Substitutions in a nanobody directed at a BFN domain-containing protein

The surface covered by the modelled nanobody (VHH) consisted of several strands of the target, a BFN domain-containing protein from Euryarchaeota, with adjoining loops and short helical stretches. Nothing was measured in the laboratory: all structures and outcomes were computed predictions.

Target sequence: MDPVRCSVKGVYMATGPLGASPTVVLKLGDEERCLPIYIGLWEAISIRNALKHEVPPRPLTHDLFVEFMRSYDIVLRELVIDSLEDGVFYARLILERDHHRMSMDCRPSDGIALSLRCGAEMLVDPGVVAGSSVPFREISGLEDLDTYLTG

Starting binder sequence: DVQLVESGGGLVQPGGSLRLSCAASGFTFSDYAMGWFRQAPGKEREFIGAISWGGGSTYYAVSEKGRFTISRDNSKNTLYLQMNSLRPEDTAVYYCAAGVVGGEGPVFILFIYWGQGTLVTVSS

This is the structural model for those sequences.
């Protein structure tokens, strides 16, 4: 089966009985199904910055990494979220230099942050979609990250 | 369609024990964390505890004080709650729930699928 294209629906603070976690929600294809991924706060802020096209006065880690890749003619082609094991999502970056492709393991949050900055395609393995996607309307307790940070 | 069906509730005397079961269907059970909640009349729904996907980690609300044990059998798509030393204040409708999972750090669970509940009455 073919990987499913995704995009960032938004970045939120999710609250449940075990606490709160920053969460990126990926929209899958043209359906209302989404993939929520619990991530770190700094990674959530980085994704939010990329979505809003906000550039901090000094480059943060993801901005610096993009500049490093550009300096060495490394192109980020795509991010692939390829498995969920024991509650942990695994992902890989497909990088290219001089017509040679390589794969690099990464956290989904880092891959998303880089892909948004580079305009790279983001893909989700069909097995992950089938096992873990939910309709967005069924996810309660989400507060937009911007609202959370300014409130 | 996702379904969670609780069973095993009933009338029990103080100091007694009950084992609740929750049968799950319509999703890949082993991909979800599972939890138990209860709601006494006139009160808000109260978290009891949760168990990770493979059963390796359990999380209990502070109020449980070791009387309740959560377990799961992924081969049978079933979640369990063993309740011991029951008290009249444990009288409630008990709900199982399935949580969406998936992160890259500390475990966090957001429960989205719920059963209809089973009544437990603890009375002399």
């Amino acid at each position: 089966m073919d990987p499913v294209r995704c995009s960032v629906k938004g970045v939120y603070m999710a609250t449940g009985p075990l606490g709160a976690s920053p969460t990126v929600v990926l929209k899958l294809g043209d359906e209302e199904r989404c993939l929520p991924i619990y991530i770190g706060l700094w990674e959530a802020i980085s994704i939010r910055n990329a979505l809003k096209h906000e550039v901090p006065p000094r480059p943060l880690t993801h901005d610096l990494f993009v500049e490093f890749m550009r300096s060495y003619d490394i192109v980020l082609r795509e991010l692939v979220i390829d498995s969920l094991e024991d509650g942990v999502f695994y992902a890989r970056l497909i990088l290219e230099r001089d017509h040679h492709r390589m794969s690099m393991d990464c956290r989904p949050s880092d891959g998303i942050a880089l892909s948004l900055r580079c305009g790279a395609e983001m893909l989700v393995d069909p097995g992950v979609v089938a096992g873990s996607s939910v309709p967005f309307r069924e996810i309660s307790g989400l507060e937009d990250l911007d609202t959370y940070l300014t409130g | 369609d996702v379904q969670l069906v609780e069973s095993g509730g009933g009338l029990v005397q103080p100091g007694g024990s009950l084992r609740l079961s929750c049968a799950a269907s319509g999703f890949t059970f082993s991909d979800y964390a599972m939890g138990w909640f209860r709601q006494a009349p006139g009160k808000e729904r109260e978290f009891i505890g949760a168990i990770s996907w493979g059963g390796g980690s359990t999380y209990y609300a502070v109020s449980e004080k070791g009387r309740f044990t959560i377990s799961r059998d992924n081969s049978k798509n079933t979640l369990y709650l063993q309740m011991n030393s029951l008290r009249p204040e444990d009288t409630a409708v008990y709900y199982c729930a399935a949580g969406v999972v998936g992160g890259e750090g500390p475990v966090f669970i957001l429960f989205i699928y719920w059963g209809q509940g089973t009544l437990v009455t603890v009375s002399s």

Numbering is sequential along each chain and follows no antibody scheme. Each round applied substitutions to the best binder so far, called the reference.

1. G102N and F108I altered the binder's CDR3 loop, whose contacts were unknown because the starting design could not be placed reliably on the target. With this pair, predicted affinity fell. The variant could not be placed either, leaving the decline unexplained, and the starting design remained the reference.

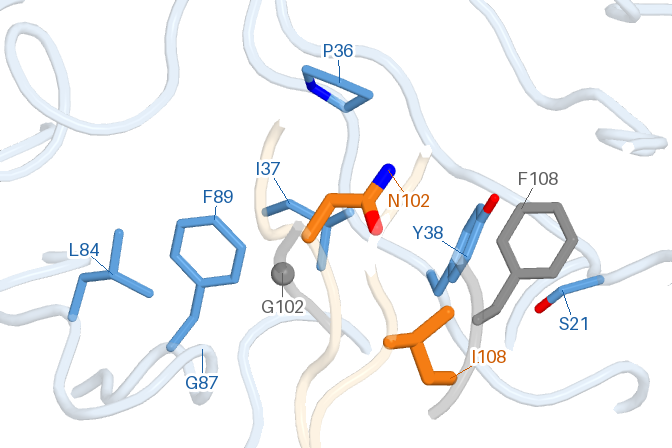
G102N and F108I near target Ser21, Tyr38 and Phe89, with old side chains gray, new ones orange and target residues blue. Throughout, dashed lines are the polar contacts of just the one model drawn; the text follows the consensus of the predictions, so the two can differ.

2. V100L lengthened a CDR3 side chain that had no assignable contacts. The predicted result was an improvement in binding, and the substitution was carried forward. The binder now had a defined position, with its Leu100 against target Pro36 and Val134 and its backbone hydrogen-bonded to target Tyr38. Leucine probably reached this hydrophobic patch more readily than valine.

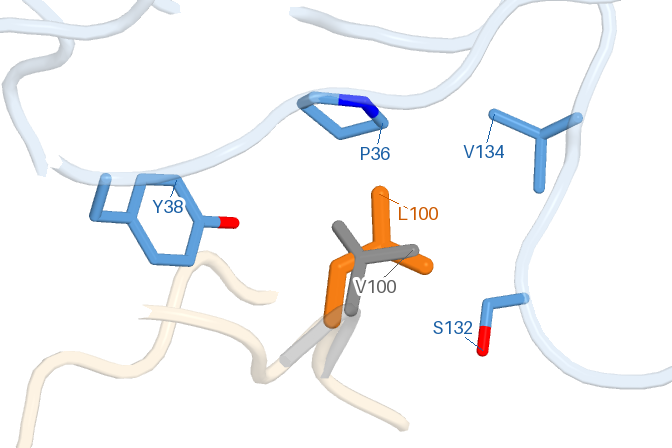
V100L beside target Pro36, Tyr38 and Val134.

3. D31N removed the charge from a CDR1 residue resting against target Gly131. The variant was predicted to outperform the reference and replaced it. Binder Asn31 kept the contact and added a hydrogen bond to the Gly131 backbone, while binder Trp53 gained contact with target Glu85. Unlike aspartate, asparagine can donate a side-chain hydrogen bond to a carbonyl, which may explain the gain.

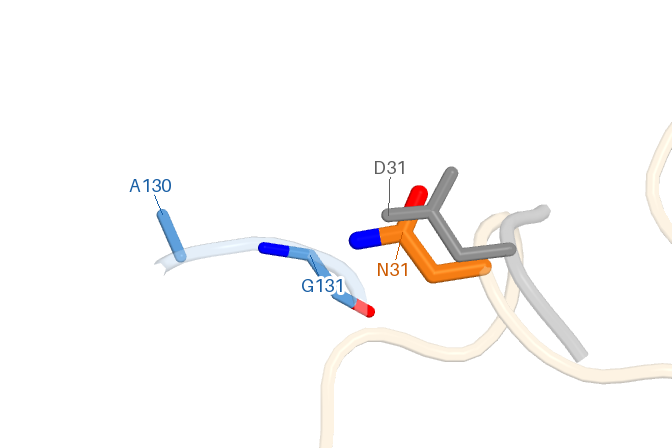
D31N beside target Ala130 and Gly131.

4. L100I and G103V were combined in CDR3. The leucine had contacted target Tyr38 and Val134, and the glycine had formed backbone hydrogen bonds with target Gly87 and Phe89. In this variant, modelled recognition was far poorer than in the reference. Those contacts survived, and the isoleucine added target Pro36 and the valine target Tyr38 and Val88, although binder Trp53 left target Glu85. The contacts did not explain so large a decline, nor could either substitution be singled out.

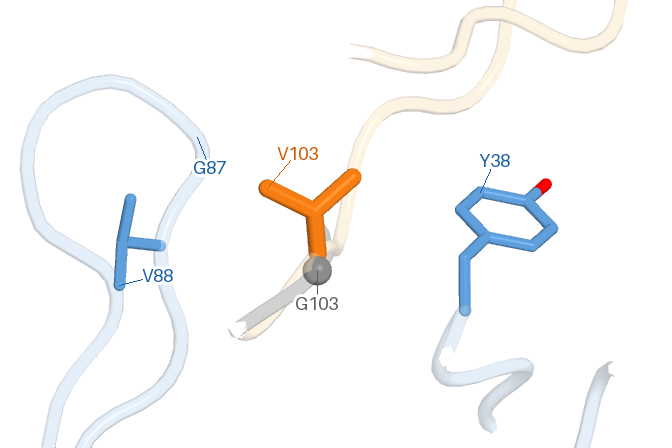
G103V beside target Tyr38, Gly87 and Val88.

5. L110D and I112N made two CDR3 positions polar. The leucine had rested on target Tyr38, while the isoleucine only grazed target Val134 and Glu138 to Ser140. Predicted affinity showed a large decline from the reference. The aspartate met target Gly16 and Pro17 and hydrogen-bonded to Ser140, while the asparagine merely brushed target Glu138. Other contacts shifted, and binder Leu100 lost its bond to target Tyr38, suggesting an unfavorable rearrangement of the loop.

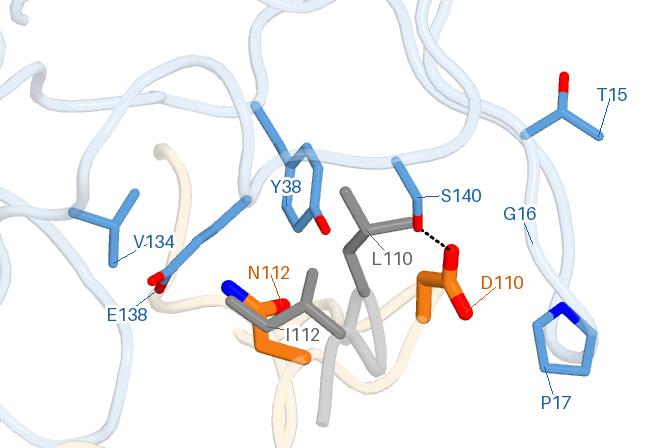
L110D and I112N near target Pro17, Tyr38, Glu138 and Ser140.

6. L100Y put an aromatic ring where leucine had contacted target Val134 and Tyr38. With it, predicted affinity stayed about where it was, and leucine was retained. The tyrosine packed more broadly and hydrogen-bonded to the backbones of target Pro36 and Ser132, but binder Asn31, Trp53 and Val101 lost packing contacts. The gains and losses may have cancelled.

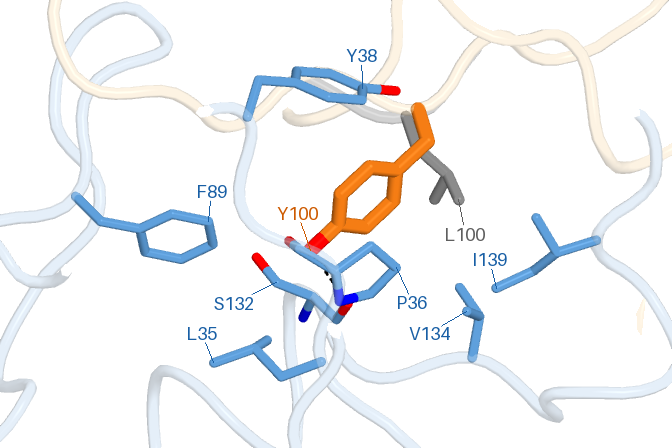
L100Y among target Pro36, Tyr38, Ser132 and Val134.

7. W53G in CDR2 accompanied E104D in CDR3. The tryptophan had lain against target Glu85 to Gly87, and the glutamate had contacted target Ile39 and Arg107 to Ser109. The expected result was better binding, and both substitutions entered the reference. Binder Gly53 made no steady contact. Binder Asp104 kept the glutamate's hydrogen bonds to target Ser109 and added a backbone bond with target Tyr38, while binder Leu100 reached target Ile139. The shorter acid may have seated the loop better, but neither substitution was tested alone.

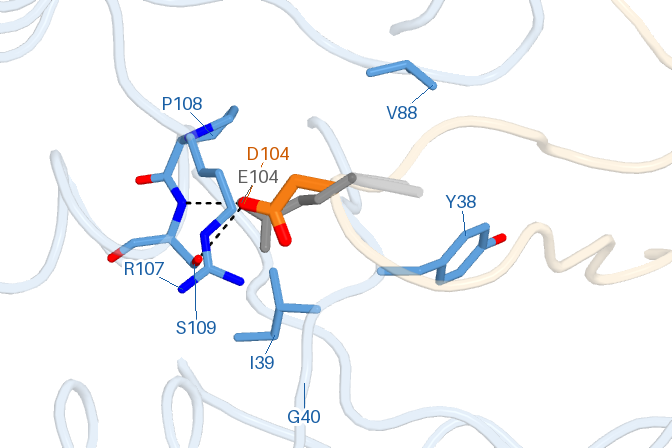
E104D beside target Tyr38, Arg107, Pro108 and Ser109.

8. F108P replaced the CDR3 ring lying against target Gly19, Ala20, Ser21 and Tyr38. The variant was predicted to underperform the reference by a wide margin. Proline kept those neighbors and added target Ala14 and a backbone bond with target Leu18. Among other shifts, however, binder Asn31 lost target Gly131 and binder Leu100 lost target Ile139. Proline probably could not replace the ring's broad surface, and its rigidity may have displaced the binder.

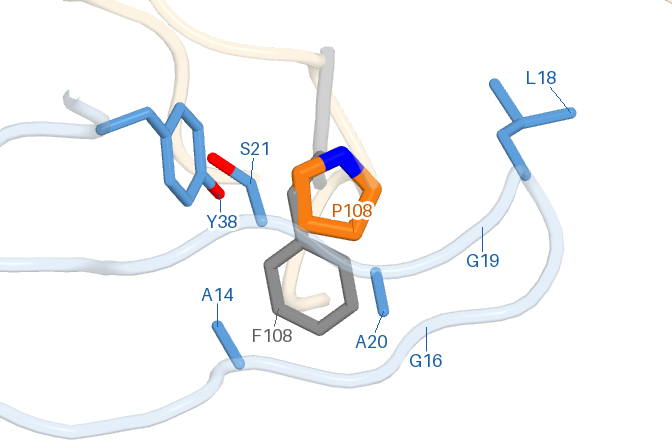
F108P near target Leu18, Ser21 and Tyr38, with the old binder laid onto the new pose.

9. F108N introduced an amide where the ring had met target Gly19 to Ser21 and Tyr38. In this variant, predicted recognition was much poorer than in the reference. The asparagine hydrogen-bonded to target Gly19 and Ser21, but binder Gly103, Phe111 and Trp114 lost their respective contacts with target Phe89, Leu18 and Pro17. New polar bonds apparently did not compensate for lost aromatic packing.

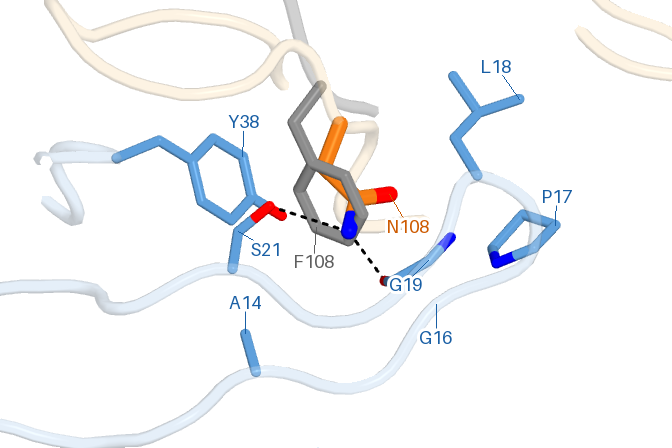
F108N beside target Leu18, Gly19, Ser21 and Tyr38.

10. G102I added a branched side chain to a CDR3 residue whose backbone paired with that of target Tyr38. Computed affinity declined steeply from the reference, and no reliable binding position emerged. Such close backbone pairing may leave little room for a side chain, or require a conformation that favors glycine.

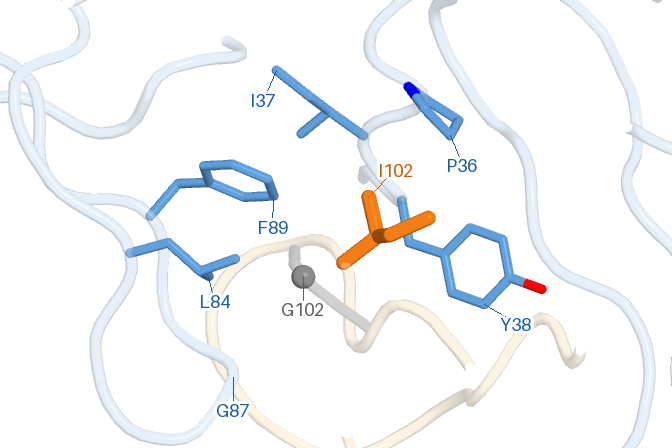
G102I near target Pro36, Ile37, Tyr38 and Phe89.

11. F108W and I112R enlarged two CDR3 residues, the first packed against target Gly19 to Ser21 and Tyr38, the second lightly touching target Val134 and Glu138 to Ser140. With both, predicted affinity fell sharply. The complex could not be modelled with confidence. Excess bulk or the new charge could have been responsible, but the two substitutions were not separated.

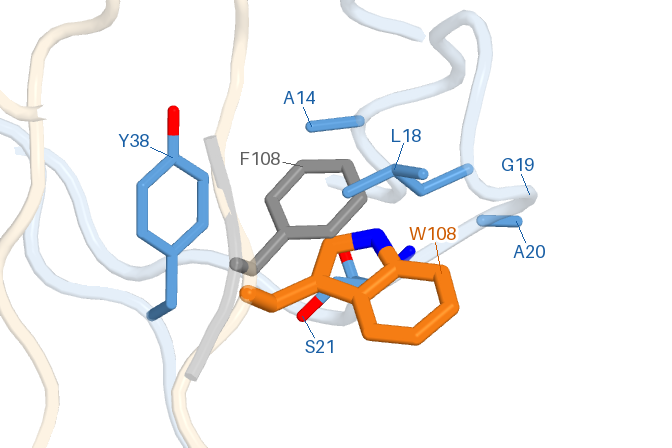
F108W near target Gly19, Ala20, Ser21 and Tyr38.

12. F108D placed an acid where phenylalanine had covered target Gly19 to Ser21 and Tyr38. The predicted result was a large loss of binding. The variant had no dependable placement, plausibly because it lost the ring's packing and because burying a carboxylate among uncharged residues is costly.

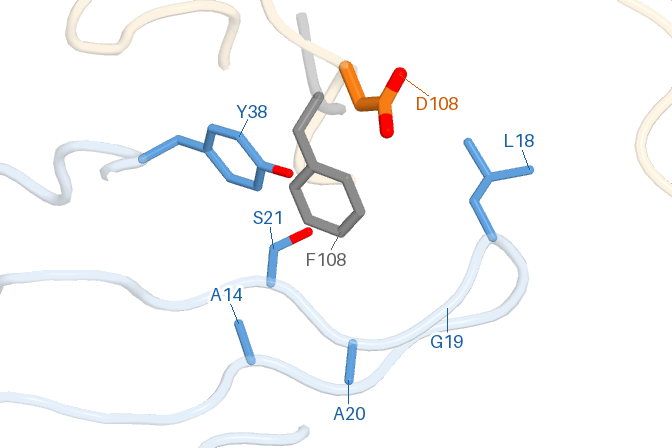
F108D near target Ala14, Leu18, Ser21 and Tyr38.

13. L100I was paired with D104H. The leucine had touched target Tyr38, Val134 and Ile139, and the aspartate target Tyr38 and Arg107 to Ser109. In the prediction, the pair greatly underperformed the reference and yielded no trustworthy contacts. Histidine may have been unable to reproduce the acid's bonds to target Ser109, although L100I, also present in round 4, could have contributed.

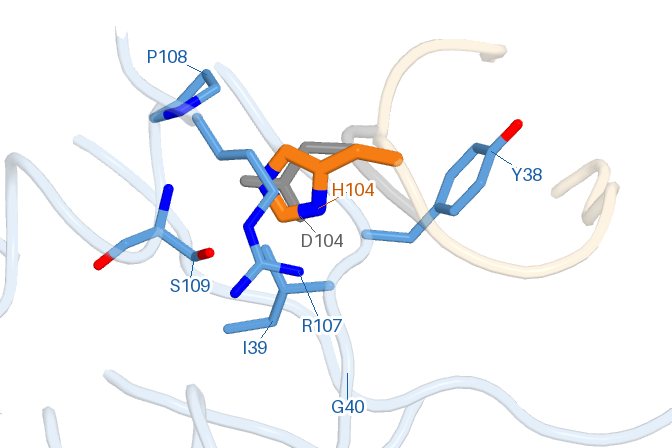
D104H near target Tyr38, Arg107, Pro108 and Ser109.

14. G103D and F108N changed the glycine bonded to target Gly87 and Phe89 and the ring beside target Ser21 and Tyr38. Modelled recognition was far weaker than in the reference, and the binder's position was unresolved. Since F108N alone had already caused a large decline, the effect of G103D remained unknown.

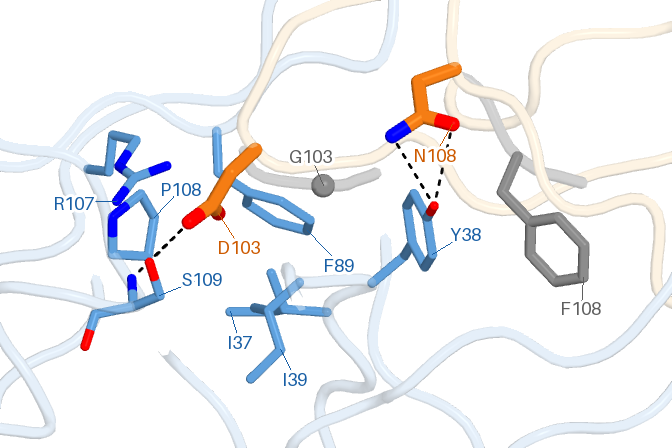
G103D and F108N with target Tyr38, Phe89, Arg107 and Ser109.

15. N31D restored the original acid where asparagine had bonded to target Gly131, while F108P replaced the ring against target Gly19 to Ser21 and Tyr38. Expected affinity dropped far below that of the reference. The aspartate touched target Gly131 without a hydrogen bond, and the proline met only target Leu18. Binder Gly103 and Asp104 lost bonds to the backbones of target Phe89 and Ser109, respectively. Rounds 3 and 8 suggested that both substitutions were unfavorable.

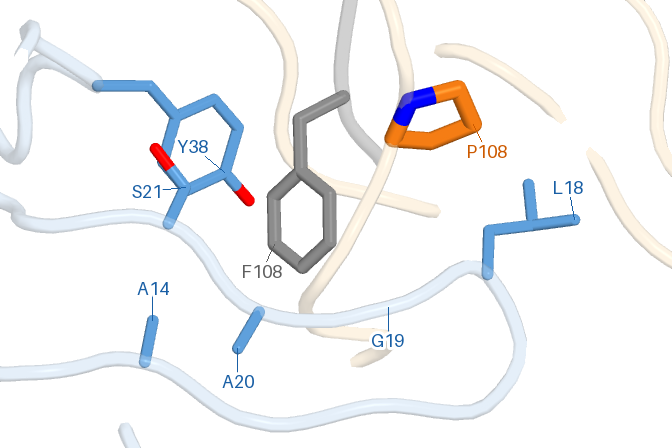
F108P near target Leu18, Gly19, Ser21 and Tyr38.

16. F108G removed the side chain that had rested on target Gly19 to Ser21 and Tyr38. With it gone, predicted affinity fell steeply, and the binder could not be positioned reliably. Lost packing was the likely cause, perhaps compounded by a more flexible loop.

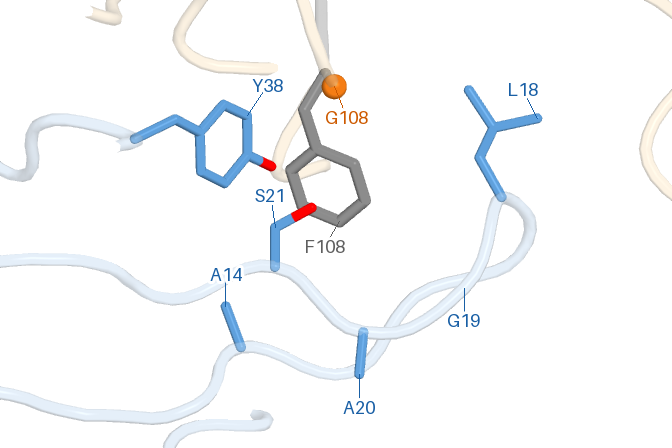
F108G near target Gly19, Ala20, Ser21 and Tyr38.

17. I112L moved the branch point of a CDR3 side chain that skimmed target Val134 and Glu138 to Ser140. The computed result was a large loss of binding. The new leucine settled against target Val134, and binder Leu100 exchanged target Ile139 for Pro36. The two leucines may have competed for space, but these small shifts did not account for the size of the loss.

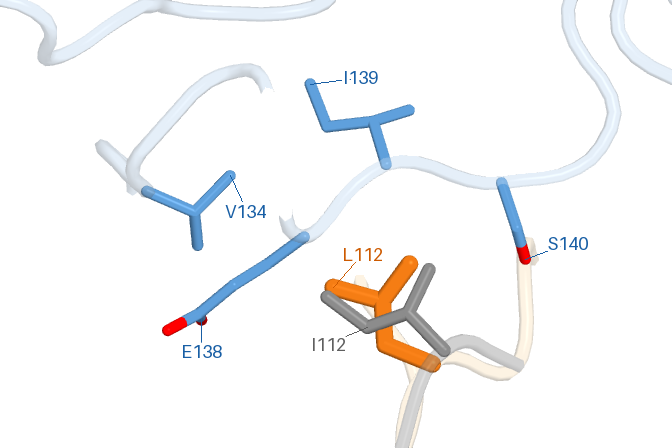
I112L beside target Val134, Glu138, Ile139 and Ser140.

18. F108A left a methyl group where phenylalanine had spanned target Gly19 to Ser21 and Tyr38. The variant was predicted to fall far short of the reference. Alanine reached only target Tyr38, supporting the inference that the ring bridged that residue and the Gly19 to Ser21 segment.

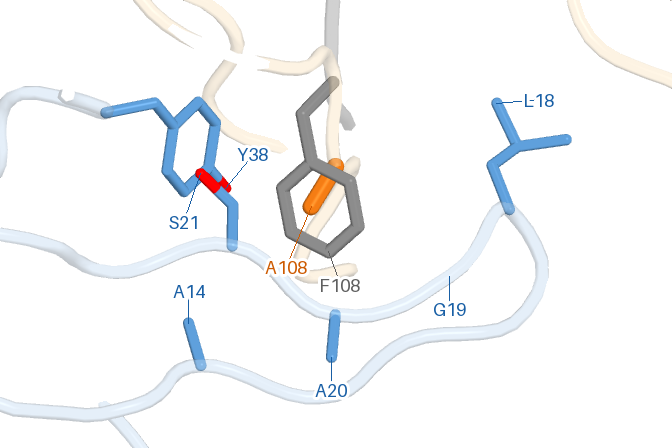
F108A near target Gly19, Ala20, Ser21 and Tyr38.

The best design overall was the reference established in round 7, carrying D31N, W53G, V100L and E104D. It was predicted to bind far better than the starting design, and its interface was modelled with confidence.

Final binder sequence: DVQLVESGGGLVQPGGSLRLSCAASGFTFSNYAMGWFRQAPGKEREFIGAISGGGGSTYYAVSEKGRFTISRDNSKNTLYLQMNSLRPEDTAVYYCAAGLVGGDGPVFILFIYWGQGTLVTVSS

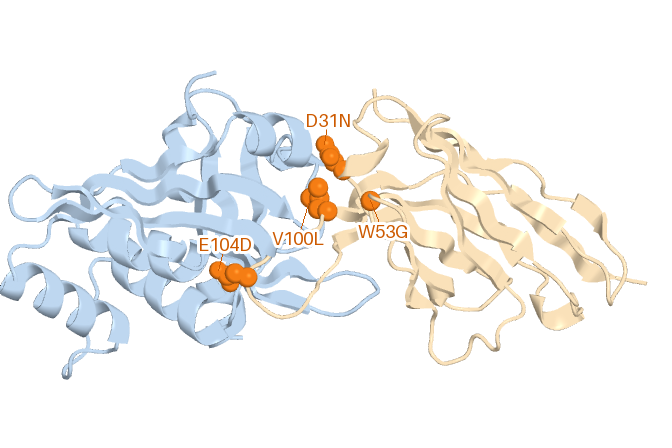
The whole final complex, with the target pale blue, the binder pale orange and side chains that differ from the start as orange spheres.

The predictions favored a binder whose CDR3 backbone paired with the target's, through binder Gly102 and Asp104 at target Tyr38 and binder Gly103 at target Gly87 and Phe89. Both glycines were best retained, although position 103 was never changed alone. Aspartate at binder position 104 supplied hydrogen bonds to target Ser109, with its advantage seen only alongside W53G.

Around this core, the predictions favored phenylalanine at binder position 108, leucine at 100 against target Val134 and Ile139 (tyrosine did about as well), isoleucine at 112, and a neutral hydrogen-bond donor, asparagine, at 31. Untested aromatic residues also lined the modelled interface: binder Phe37 and Trp114 on target Pro17, binder Phe47 and Phe111 on target Leu18, and binder Tyr113 on target Glu138.

The binder changes to avoid, by these predictions, were small, polar or proline replacements at 108, bulk at 102, polar residues at 110 and 112 together, and even the conservative I112L. Additional contacts at one position did not improve predicted binding when they came at the expense of the aromatic packing or backbone pairing around target Tyr38.